How does a protein grip a helical surface made largely of amides and charged groups, which water already solvates well? That is the problem posed by this site on a bacterial DUF6953 family protein. Glutamine, asparagine, glutamate and lysine side chains are interspersed with a few aromatic and aliphatic ones, and a binder has to repay the cost of stripping water from whatever it covers.

The target sequence is: MTQTNQSVAQWLYNEIMEKGYVYQGSAVYEISKKFGDTFVYTNKNGNLAISEKVLGEFKKLKNNISEGSIEWDRSERAWRYKQ

The binder is a nanobody (VHH) of 121 residues, starting from: EVQLVESGGGLVQPGGSLRLSCAASGFTFKNYGYIGWVRRAPGKGEELVAYISIVFGTTDYADSVKGRFTISADISKNTAYLQMNSLRVEDTAVYYCAKLKSLSLSDSYHWGQGTLVTVSS

Structure prediction before any mutation:
């Protein structure tokens, strides 16, 4: 079976839940290496970014958390799981 | 602790049907992304044959079983099912229920002990 925007979003969600804190920059490179370039893009600044389709599916998982929350750390550009 | 317990395997003739069950504990299907059925045939690697996500409202199947197998879940029982129709000899395998981190089997979290399905005349 082929990876989808939903399956890559699920991977990102699980990384955050397992590690508790995940830098966006680290996640984007891991996604490119594990799942390929269809889930990332080069932004206007020449930096690799996670596709908006993947991030849209990730938001659904984040909004469905039964305990705690995933928060964006704007200064570090990272996700944090907060119980 | 996360546990997955498969049942419903057995011996069946080609063209027959079986329904596998996967009872889960330690997490709920309602809040989790992917539960899948993985099979391992003698002398072959693992194949993800079907998956379901309640959160995304999606199911999908490997081409080898599409149209013959149906995955479903009963949220109130925290149990997933694989209905296998029109079984063929090549469907002979140990079938595992898996909690999947992604659609890559190298990223799976937990597998059950498996249930044997033998399709033979």
């Amino acid at each position: 079976m082929t990876q989808t925007n939903q399956s890559v979003a699920q991977w990102l969600y699980n990384e955050i839940m397992e590690k508790g804190y995940v830098y966006q920059g680290s996640a984007v490179y891991e996604i490119s290496k594990k799942f390929g370039d269809t889930f990332v893009y080069t932004n206007k600044n020449g930096n690799l970014a996670i596709s908006e389709k993947v991030l849209g599916e990730f938001k659904k998982l984040k909004n469905n958390i039964s305990e705690g929350s995933i928060e964006w750390d704007r200064s570090e550009r990272a996700w944090r799981y907060k119980q | 602790e996360v546990q997955l317990v498969e049942s419903g395997g057995g011996l069946v003739q080609p063209g027959g049907s079986l329904r596998l069950s996967c009872a889960a504990s330690g997490f709920t299907f309602k809040n989790y992304g992917y539960i899948g059925w993985v099979r391992r045939a003698p002398g072959k690697g693992e194949e993800l044959v079907a998956y379901i996500s309640i959160v995304f409202g999606t199911t999908d199947y490997a081409d080898s079983v599409k149209g013959r197998f149906t995955i479903s879940a009963d949220i109130s029982k925290n149990t997933a099912y694989l209905q296998m129709n029109s079984l063929r000899v090549e469907d002979t395998a140990v079938y595992y229920c898996a909690k999947l981190k992604s659609l890559s089997l190298s990223d799976s979290y937990h597998w059950g002990q498996g249930t044997l399905v033998t399709v033979s005349s």

All structures here are predictions, and every effect on binding is computed from them rather than measured. Residues are numbered sequentially along each chain, without an antibody numbering scheme, and substitutions are always in the binder.

In the starting model, Y34 of the binder's first recognition loop, CDR1, lies against target Q6, S7 and Q10. In CDR2, V55 and F56 meet target L61. In CDR3, K101 forms salt bridges with target E15 and E18, and L103 rests on target S7. Each trial is made from the current lead and compared with it, beginning with this design.

Trial 1 makes the substitution N31D in CDR1, and predicted affinity is higher. The asparagine only grazes target N64 and S66, whereas the aspartate hydrogen-bonds to that serine. A carboxylate is a strong acceptor, which may explain the gain even though binder G33 and Y34 lose hydrogen bonds. D31 is carried forward.

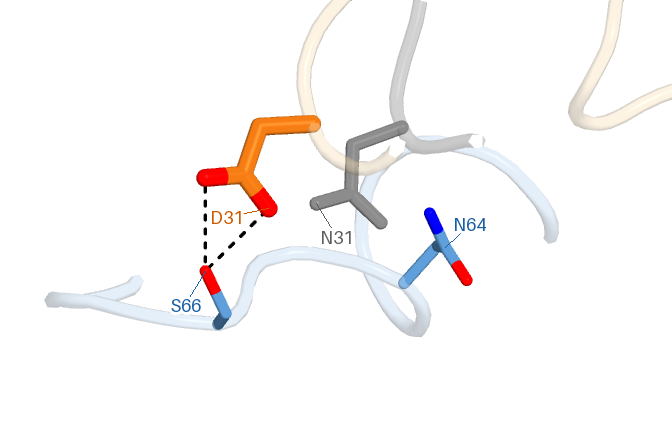
N31D beside target N64 and S66, with the old side chain in gray, the new one in orange and target residues in blue. Throughout, dashed lines are the polar contacts of just the one model drawn; only those that persist from model to model count as bonds in the text.

Trial 2, Y32N in CDR1, is favored by the calculation. The tyrosine lies against target N14 and hydrogen-bonds to it, while the asparagine merely brushes target Q10 and Y13. Since contact is lost, the contacts do not explain the improvement. N32 joins the current lead.

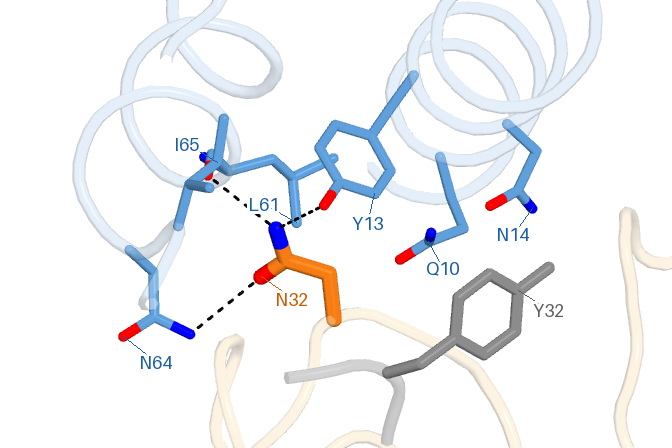
Y32N among target Q10, Y13 and N14.

Trial 3 combines K30R and N32Y in CDR1, T58V in CDR2 and L103F in CDR3, and the set is strongly disfavored by the calculation. F103 reaches beyond target S7 to target M1, T2 and Q3. However, position 30 loses its backbone hydrogen bond to target N64, and valine, lacking a hydroxyl, cannot keep the bond from T58 to target Q6. The previous substitution is also reversed, so the blame cannot be assigned to one change.

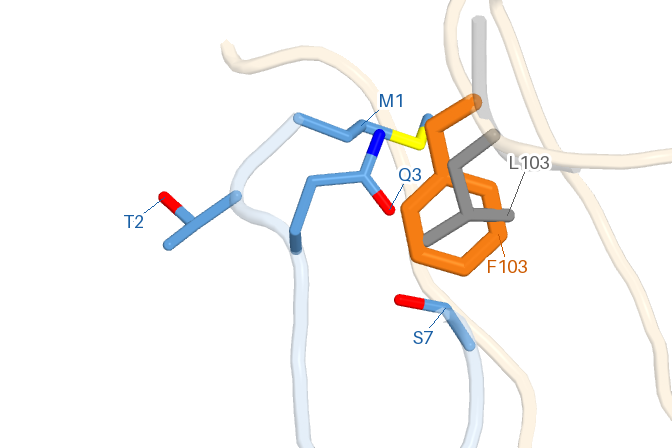
L103F with target M1, T2, Q3 and S7.

In trial 4, S104T in CDR3 is predicted to be tolerated, with essentially no change. Threonine turns a glancing contact with target Q3 into a hydrogen bond. Such a bond may simply replace one to water, for little net return. The current lead keeps S104.

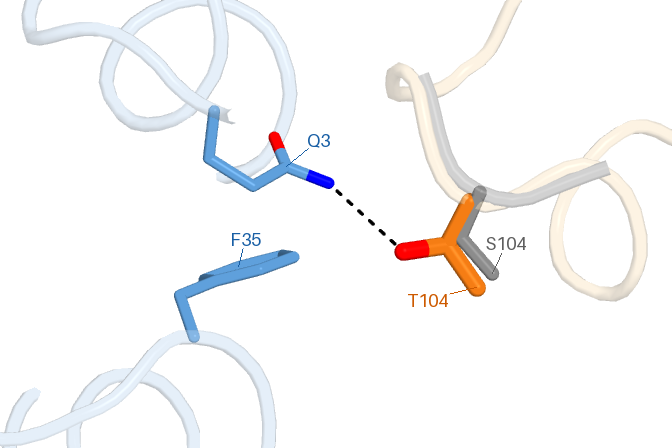
S104T near target Q3 and F35.

Trial 5 introduces F56Y in CDR2, and the variant is far less likely to bind, by the model. The phenylalanine sits among target Q6, E57, K60 and L61, where a leucine and the carbon stems of polar side chains can offer a nonpolar seat. With tyrosine, the binder cannot be placed reliably. The added hydroxyl plausibly finds neither room nor a partner, and F56 stays.

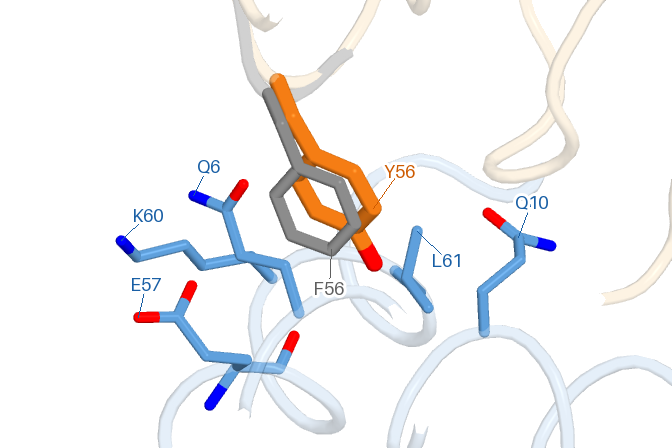
F56Y laid onto the earlier design's pose, with target Q6, E57, K60 and L61.

With K101N in CDR3, trial 6 has much lower predicted affinity. Lysine lies along target W11 and pairs with target E15 and E18. Asparagine keeps the backbone hydrogen bond to target N14 but gives up those side-chain interactions, suggesting that this acidic patch calls for reach and positive charge.

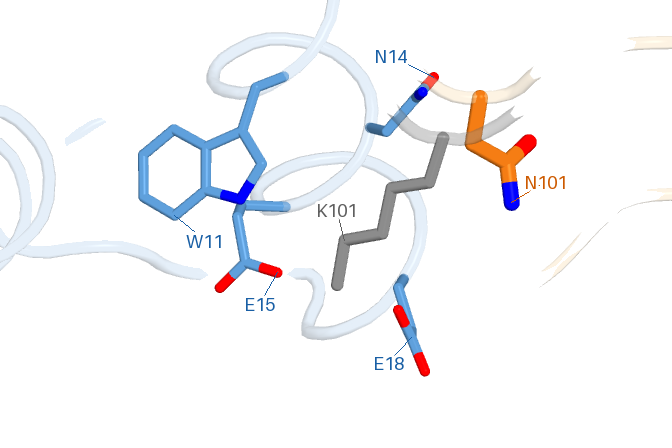
K101N facing target W11, N14, E15 and E18.

Trial 7, G33P in CDR1, is predicted to be damaging. Glycine has no persistent target contact, and proline only skims target Q10. Their neighbors change partners: binder N32 gains hydrogen bonds to target Q10 and N64, while binder K30 loses its bond to the latter. Proline's restricted backbone may force a less suitable loop shape.

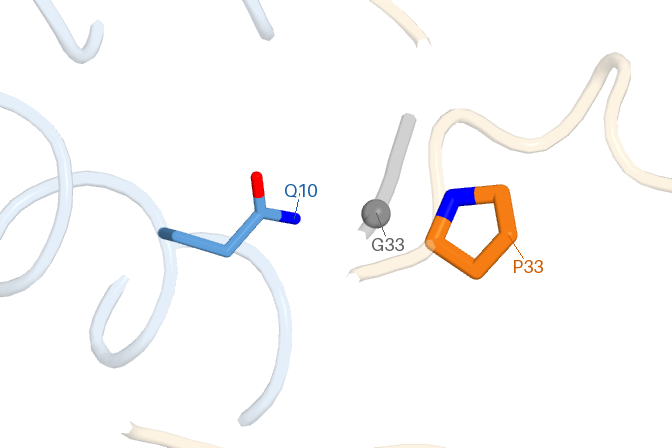
G33P next to target Q10.

Trial 8 places L103N in CDR3, and the calculation strongly disfavors it. Asparagine retains leucine's contact with target S7 and adds hydrogen bonds to target Q3 and the backbone of target T2. A likely reading is that these bonds fail to repay the dehydration of an amide, a cost that leucine does not incur.

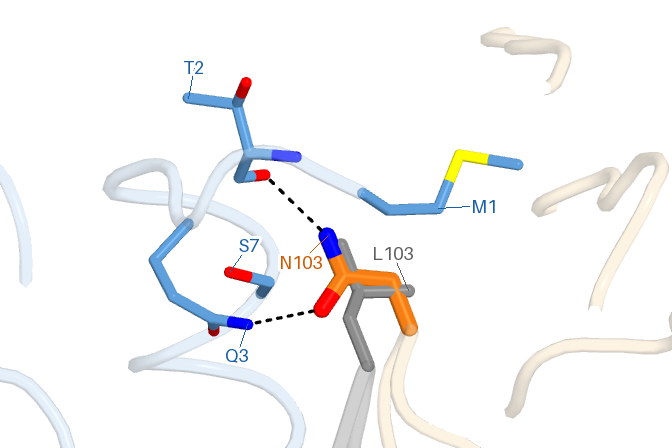
L103N alongside target T2, Q3 and S7.

Trial 9 joins N32G and G33A in CDR1 with V55T in CDR2 and Y109L in CDR3; predicted affinity is lower. G32 gains a backbone hydrogen bond to target Q10, while T55 keeps valine's contact with target L61 but loses target N64. Positions 33 and 109 have no lasting contact before or after. A hydroxyl beside the target leucine could be costly, but this trial does not isolate it.

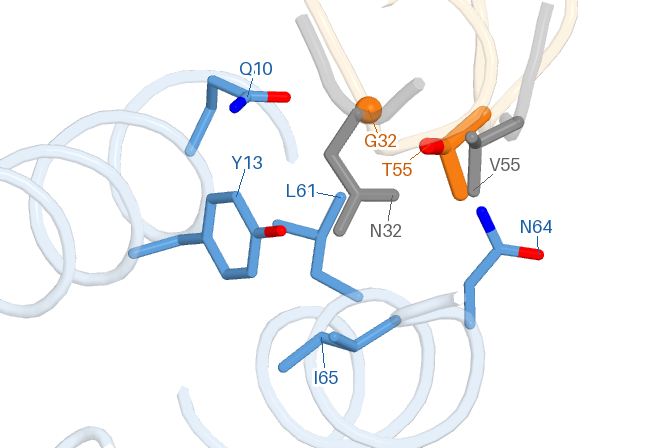
N32G and V55T with target Q10, Y13, L61 and N64.

In trial 10, K101I makes the nanobody less likely to bind, by the model. Like asparagine, isoleucine keeps the backbone bond to target N14 and forfeits the salt bridges to target E15 and E18, although the penalty is smaller. A polar and a nonpolar replacement both fall short, which points to the value of lysine's charge.

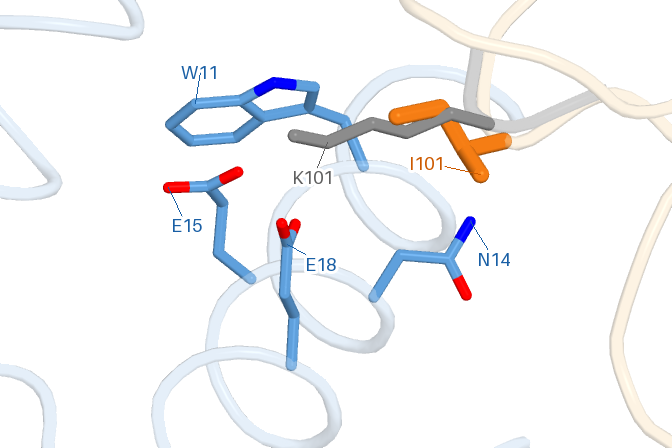
K101I facing target W11, N14, E15 and E18.

Trial 11, S104K, leaves predicted affinity about the same. Where serine grazes target Q3, lysine stretches over to target K34 and F35, lying against both and hydrogen-bonding to the backbone of the former. Bringing two lysines together may offset the added contact. The current lead still carries only N31D and Y32N.

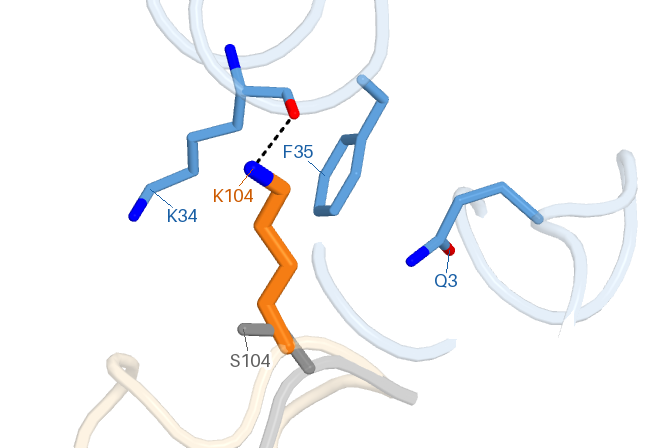
S104K with target Q3, K34 and F35.

Trial 12 introduces S53L in CDR2, which is predicted to be advantageous. Serine makes no sustained contact, but leucine reaches target Q6, S7 and Q10, apparently filling a gap against the helix. Other loops adjust too. Binder D31 and N32 gain hydrogen bonds to target Y13 and N14, respectively, and binder K99 pairs with target E18, while binder K101 draws away from target W11, N14 and E15. L53 enters the current lead.

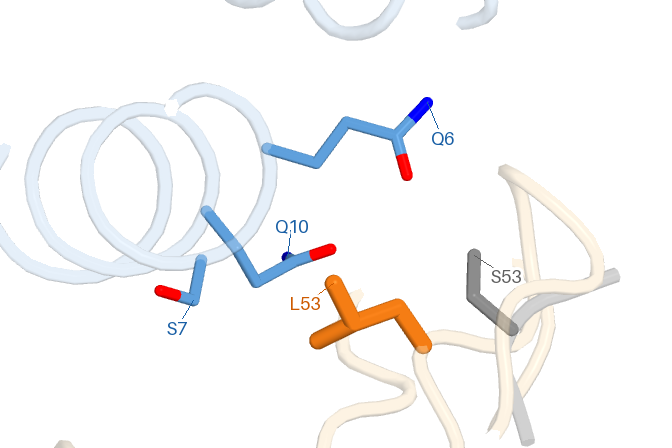
S53L against target Q6, S7 and Q10.

For trial 13, L53T, predicted affinity is much lower. Threonine loses leucine's packing along the helix and scarcely reaches target Q10. Binder N32 also loses its bond to target N14, and new CDR3 contacts evidently do not compensate. This side chain seems too short or too polar for the space.

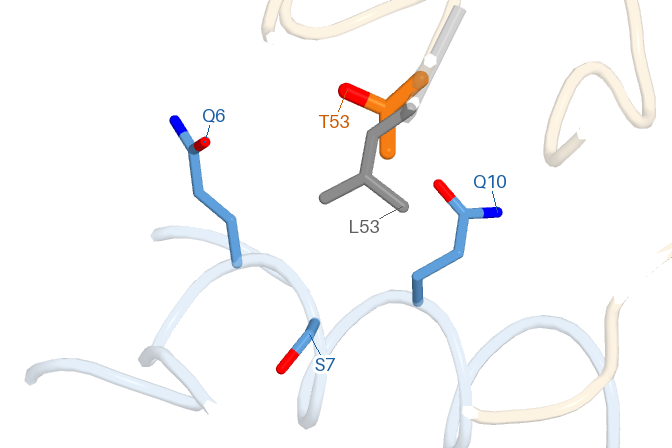
L53T against target Q6, S7 and Q10.

Trial 14, F56H, is predicted to be severely damaging. Phenylalanine's seat among target Q6, E57, K60 and L61 gives way to a complex too uncertain to interpret. Histidine and tyrosine are both aromatic, so a ring alone appears insufficient; it probably has to be nonpolar and of the appropriate size.

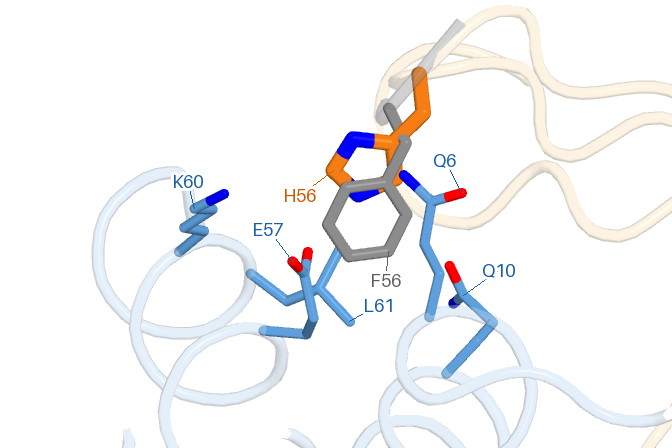
F56H among target Q6, E57, K60 and L61.

In trial 15, L53N is heavily disfavored by the calculation. Asparagine trades the packing on target Q6, S7 and Q10 for a hydrogen bond to the last of these, and the polar contacts that arrived with L53 disappear. Because asparagine resembles leucine in outline, the comparison suggests that hydrophobic character matters here, even opposite polar residues. L53 is retained.

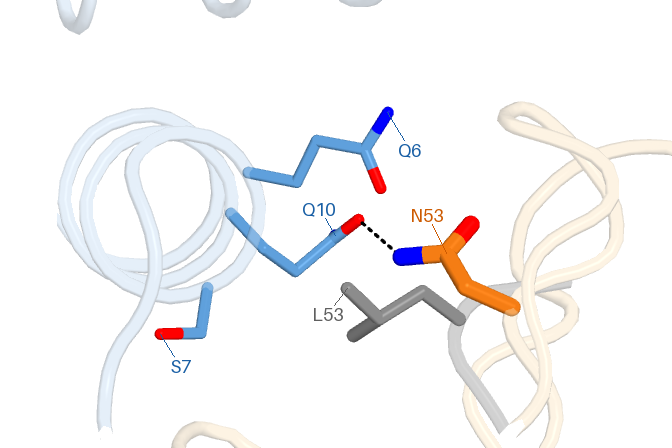
L53N against target Q6, S7 and Q10.

Trial 16 combines K30Y, G33H and Y34H in CDR1 with K101W in CDR3, and by the model this variant is far less likely to bind. In the current lead, Y34 rests on target Q10 and the other three residues touch the target only lightly. The variant has no dependable binding orientation. Crowding by new rings is possible, but no single cause can be identified.

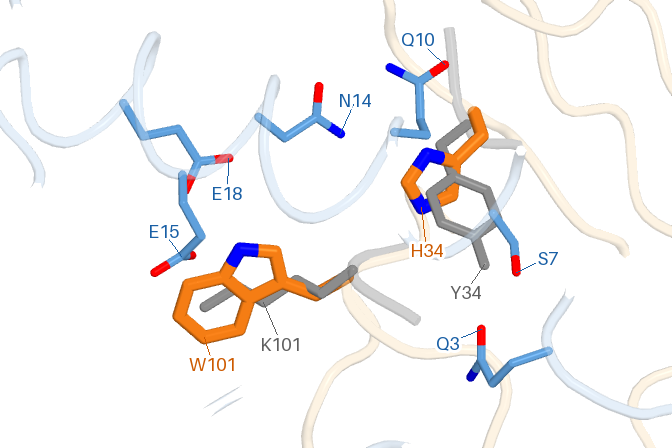
K101W and Y34H laid onto the earlier design's pose, with target S7, Q10, N14, E15 and E18.

Trial 17 makes T28S, K30Y and Y34L in CDR1 together with L103F, and predicted affinity falls sharply. Position 28 stays out of contact, Y30 settles onto target N64 and S66, and L34 has less contact with target Q10 than tyrosine does. F103 exchanges target M1 for target S7, and binder D31 and N32 lose their bonds to target Y13 and N14. L103F is shared with trial 3, which makes it a suspect, although it is never tested alone.

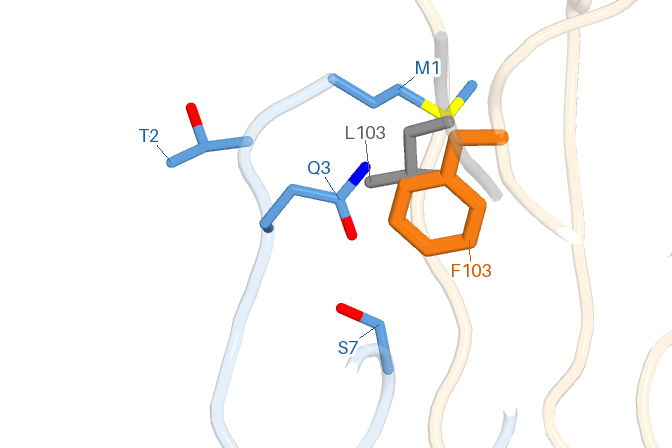
L103F beside target M1, T2, Q3 and S7.

Trial 18 brings together D31N, N32Y, L103P and S104L, a set predicted to be highly damaging. N31 loses the hydrogen bond to target S66, and Y32 replaces the bond to target N14 with packing on target N14 and M17. P103 keeps target Q3 but loses target M1 and T2, while L104 reaches target K34 and F35. Undoing two favored substitutions and constraining CDR3 could each contribute.

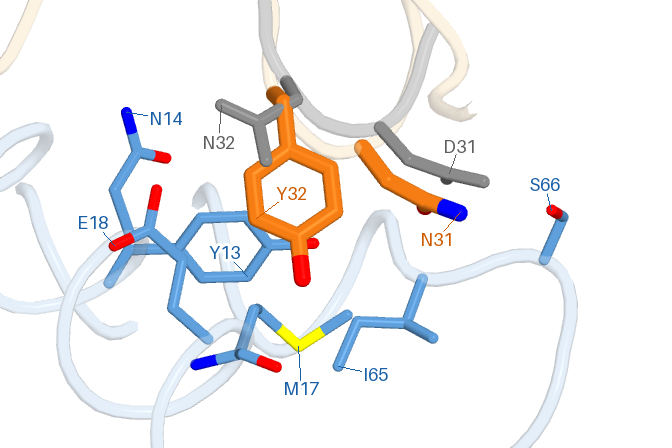
D31N and N32Y with target Y13, N14, M17 and S66.

Trial 19 brings together D31T, N32H, Y34L and S104L, and the calculation favors the set. T31 gives up aspartate's hydrogen bonds to target Y13 and S66, H32 leans on target N14 where asparagine hydrogen-bonded, and L34 preserves the contact with target Q10. L104 covers target K34 and F35, offering nonpolar surface without the charge tried in trial 11. Binder K101 regains its backbone bond to target N14 and its salt bridge to target E15, while binder K99 releases target E18. Y34L and S104L also occur in disfavored sets, so the credit belongs to the combination, and all four are kept.

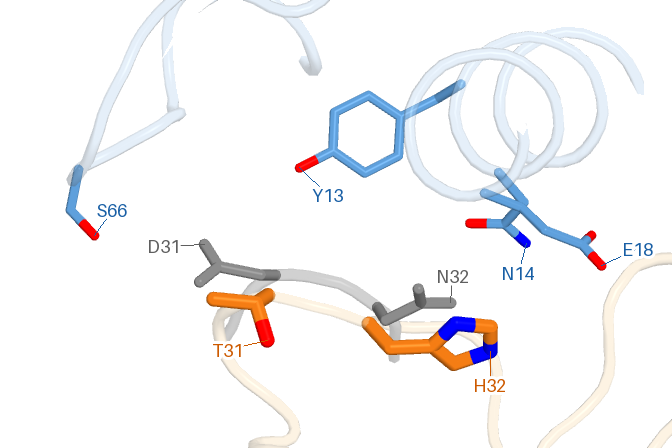
D31T and N32H with target Y13, N14, E18 and S66.

The design from trial 19 is the best overall, with far higher predicted affinity than the start. It differs from the start by N31T, Y32H, Y34L, S53L and S104L, and its interface is modelled with confidence.

Its sequence is: EVQLVESGGGLVQPGGSLRLSCAASGFTFKTHGLIGWVRRAPGKGEELVAYILIVFGTTDYADSVKGRFTISADISKNTAYLQMNSLRVEDTAVYYCAKLKSLLLSDSYHWGQGTLVTVSS

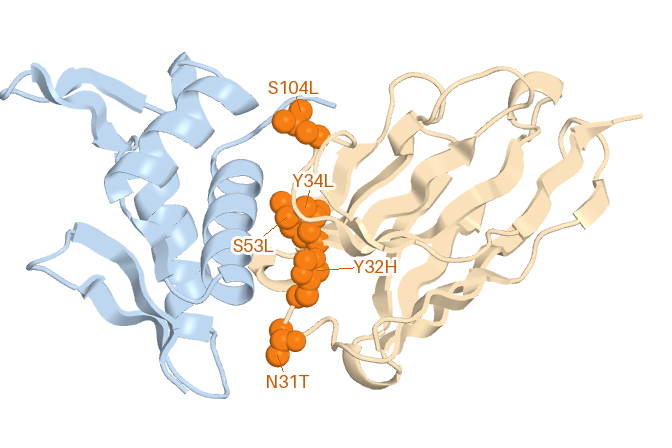
The whole final complex, with the target in pale blue, the binder in pale orange and side chains that differ from the start as orange spheres.

For all its polarity, this target is predicted to favor well-fitted nonpolar side chains. The clearest cases are in CDR2: phenylalanine at binder position 56, seated among target Q6, E57, K60 and L61, and leucine at 53, against target Q6 and Q10. In CDR3, the predictions favor leucine at 103, beside target Q3 and S7, and a long, positive lysine at 101, facing target E15 and E18.

Around these anchors, the final model has binder V55 on target L61 and N64, binder T58 hydrogen-bonded to target Q6, and binder D107 paired with target K34, though none is tested alone. Binder position 104 accepts varied side chains, and leucine there is favored in combination with T31, H32 and L34.

The predictions argue against polar rings at binder position 56, small polar residues at 53, asparagine at 103, loss of the charge at 101 and proline at 33. They particularly disfavor trading a well-packed leucine for a side chain that offers a new hydrogen bond.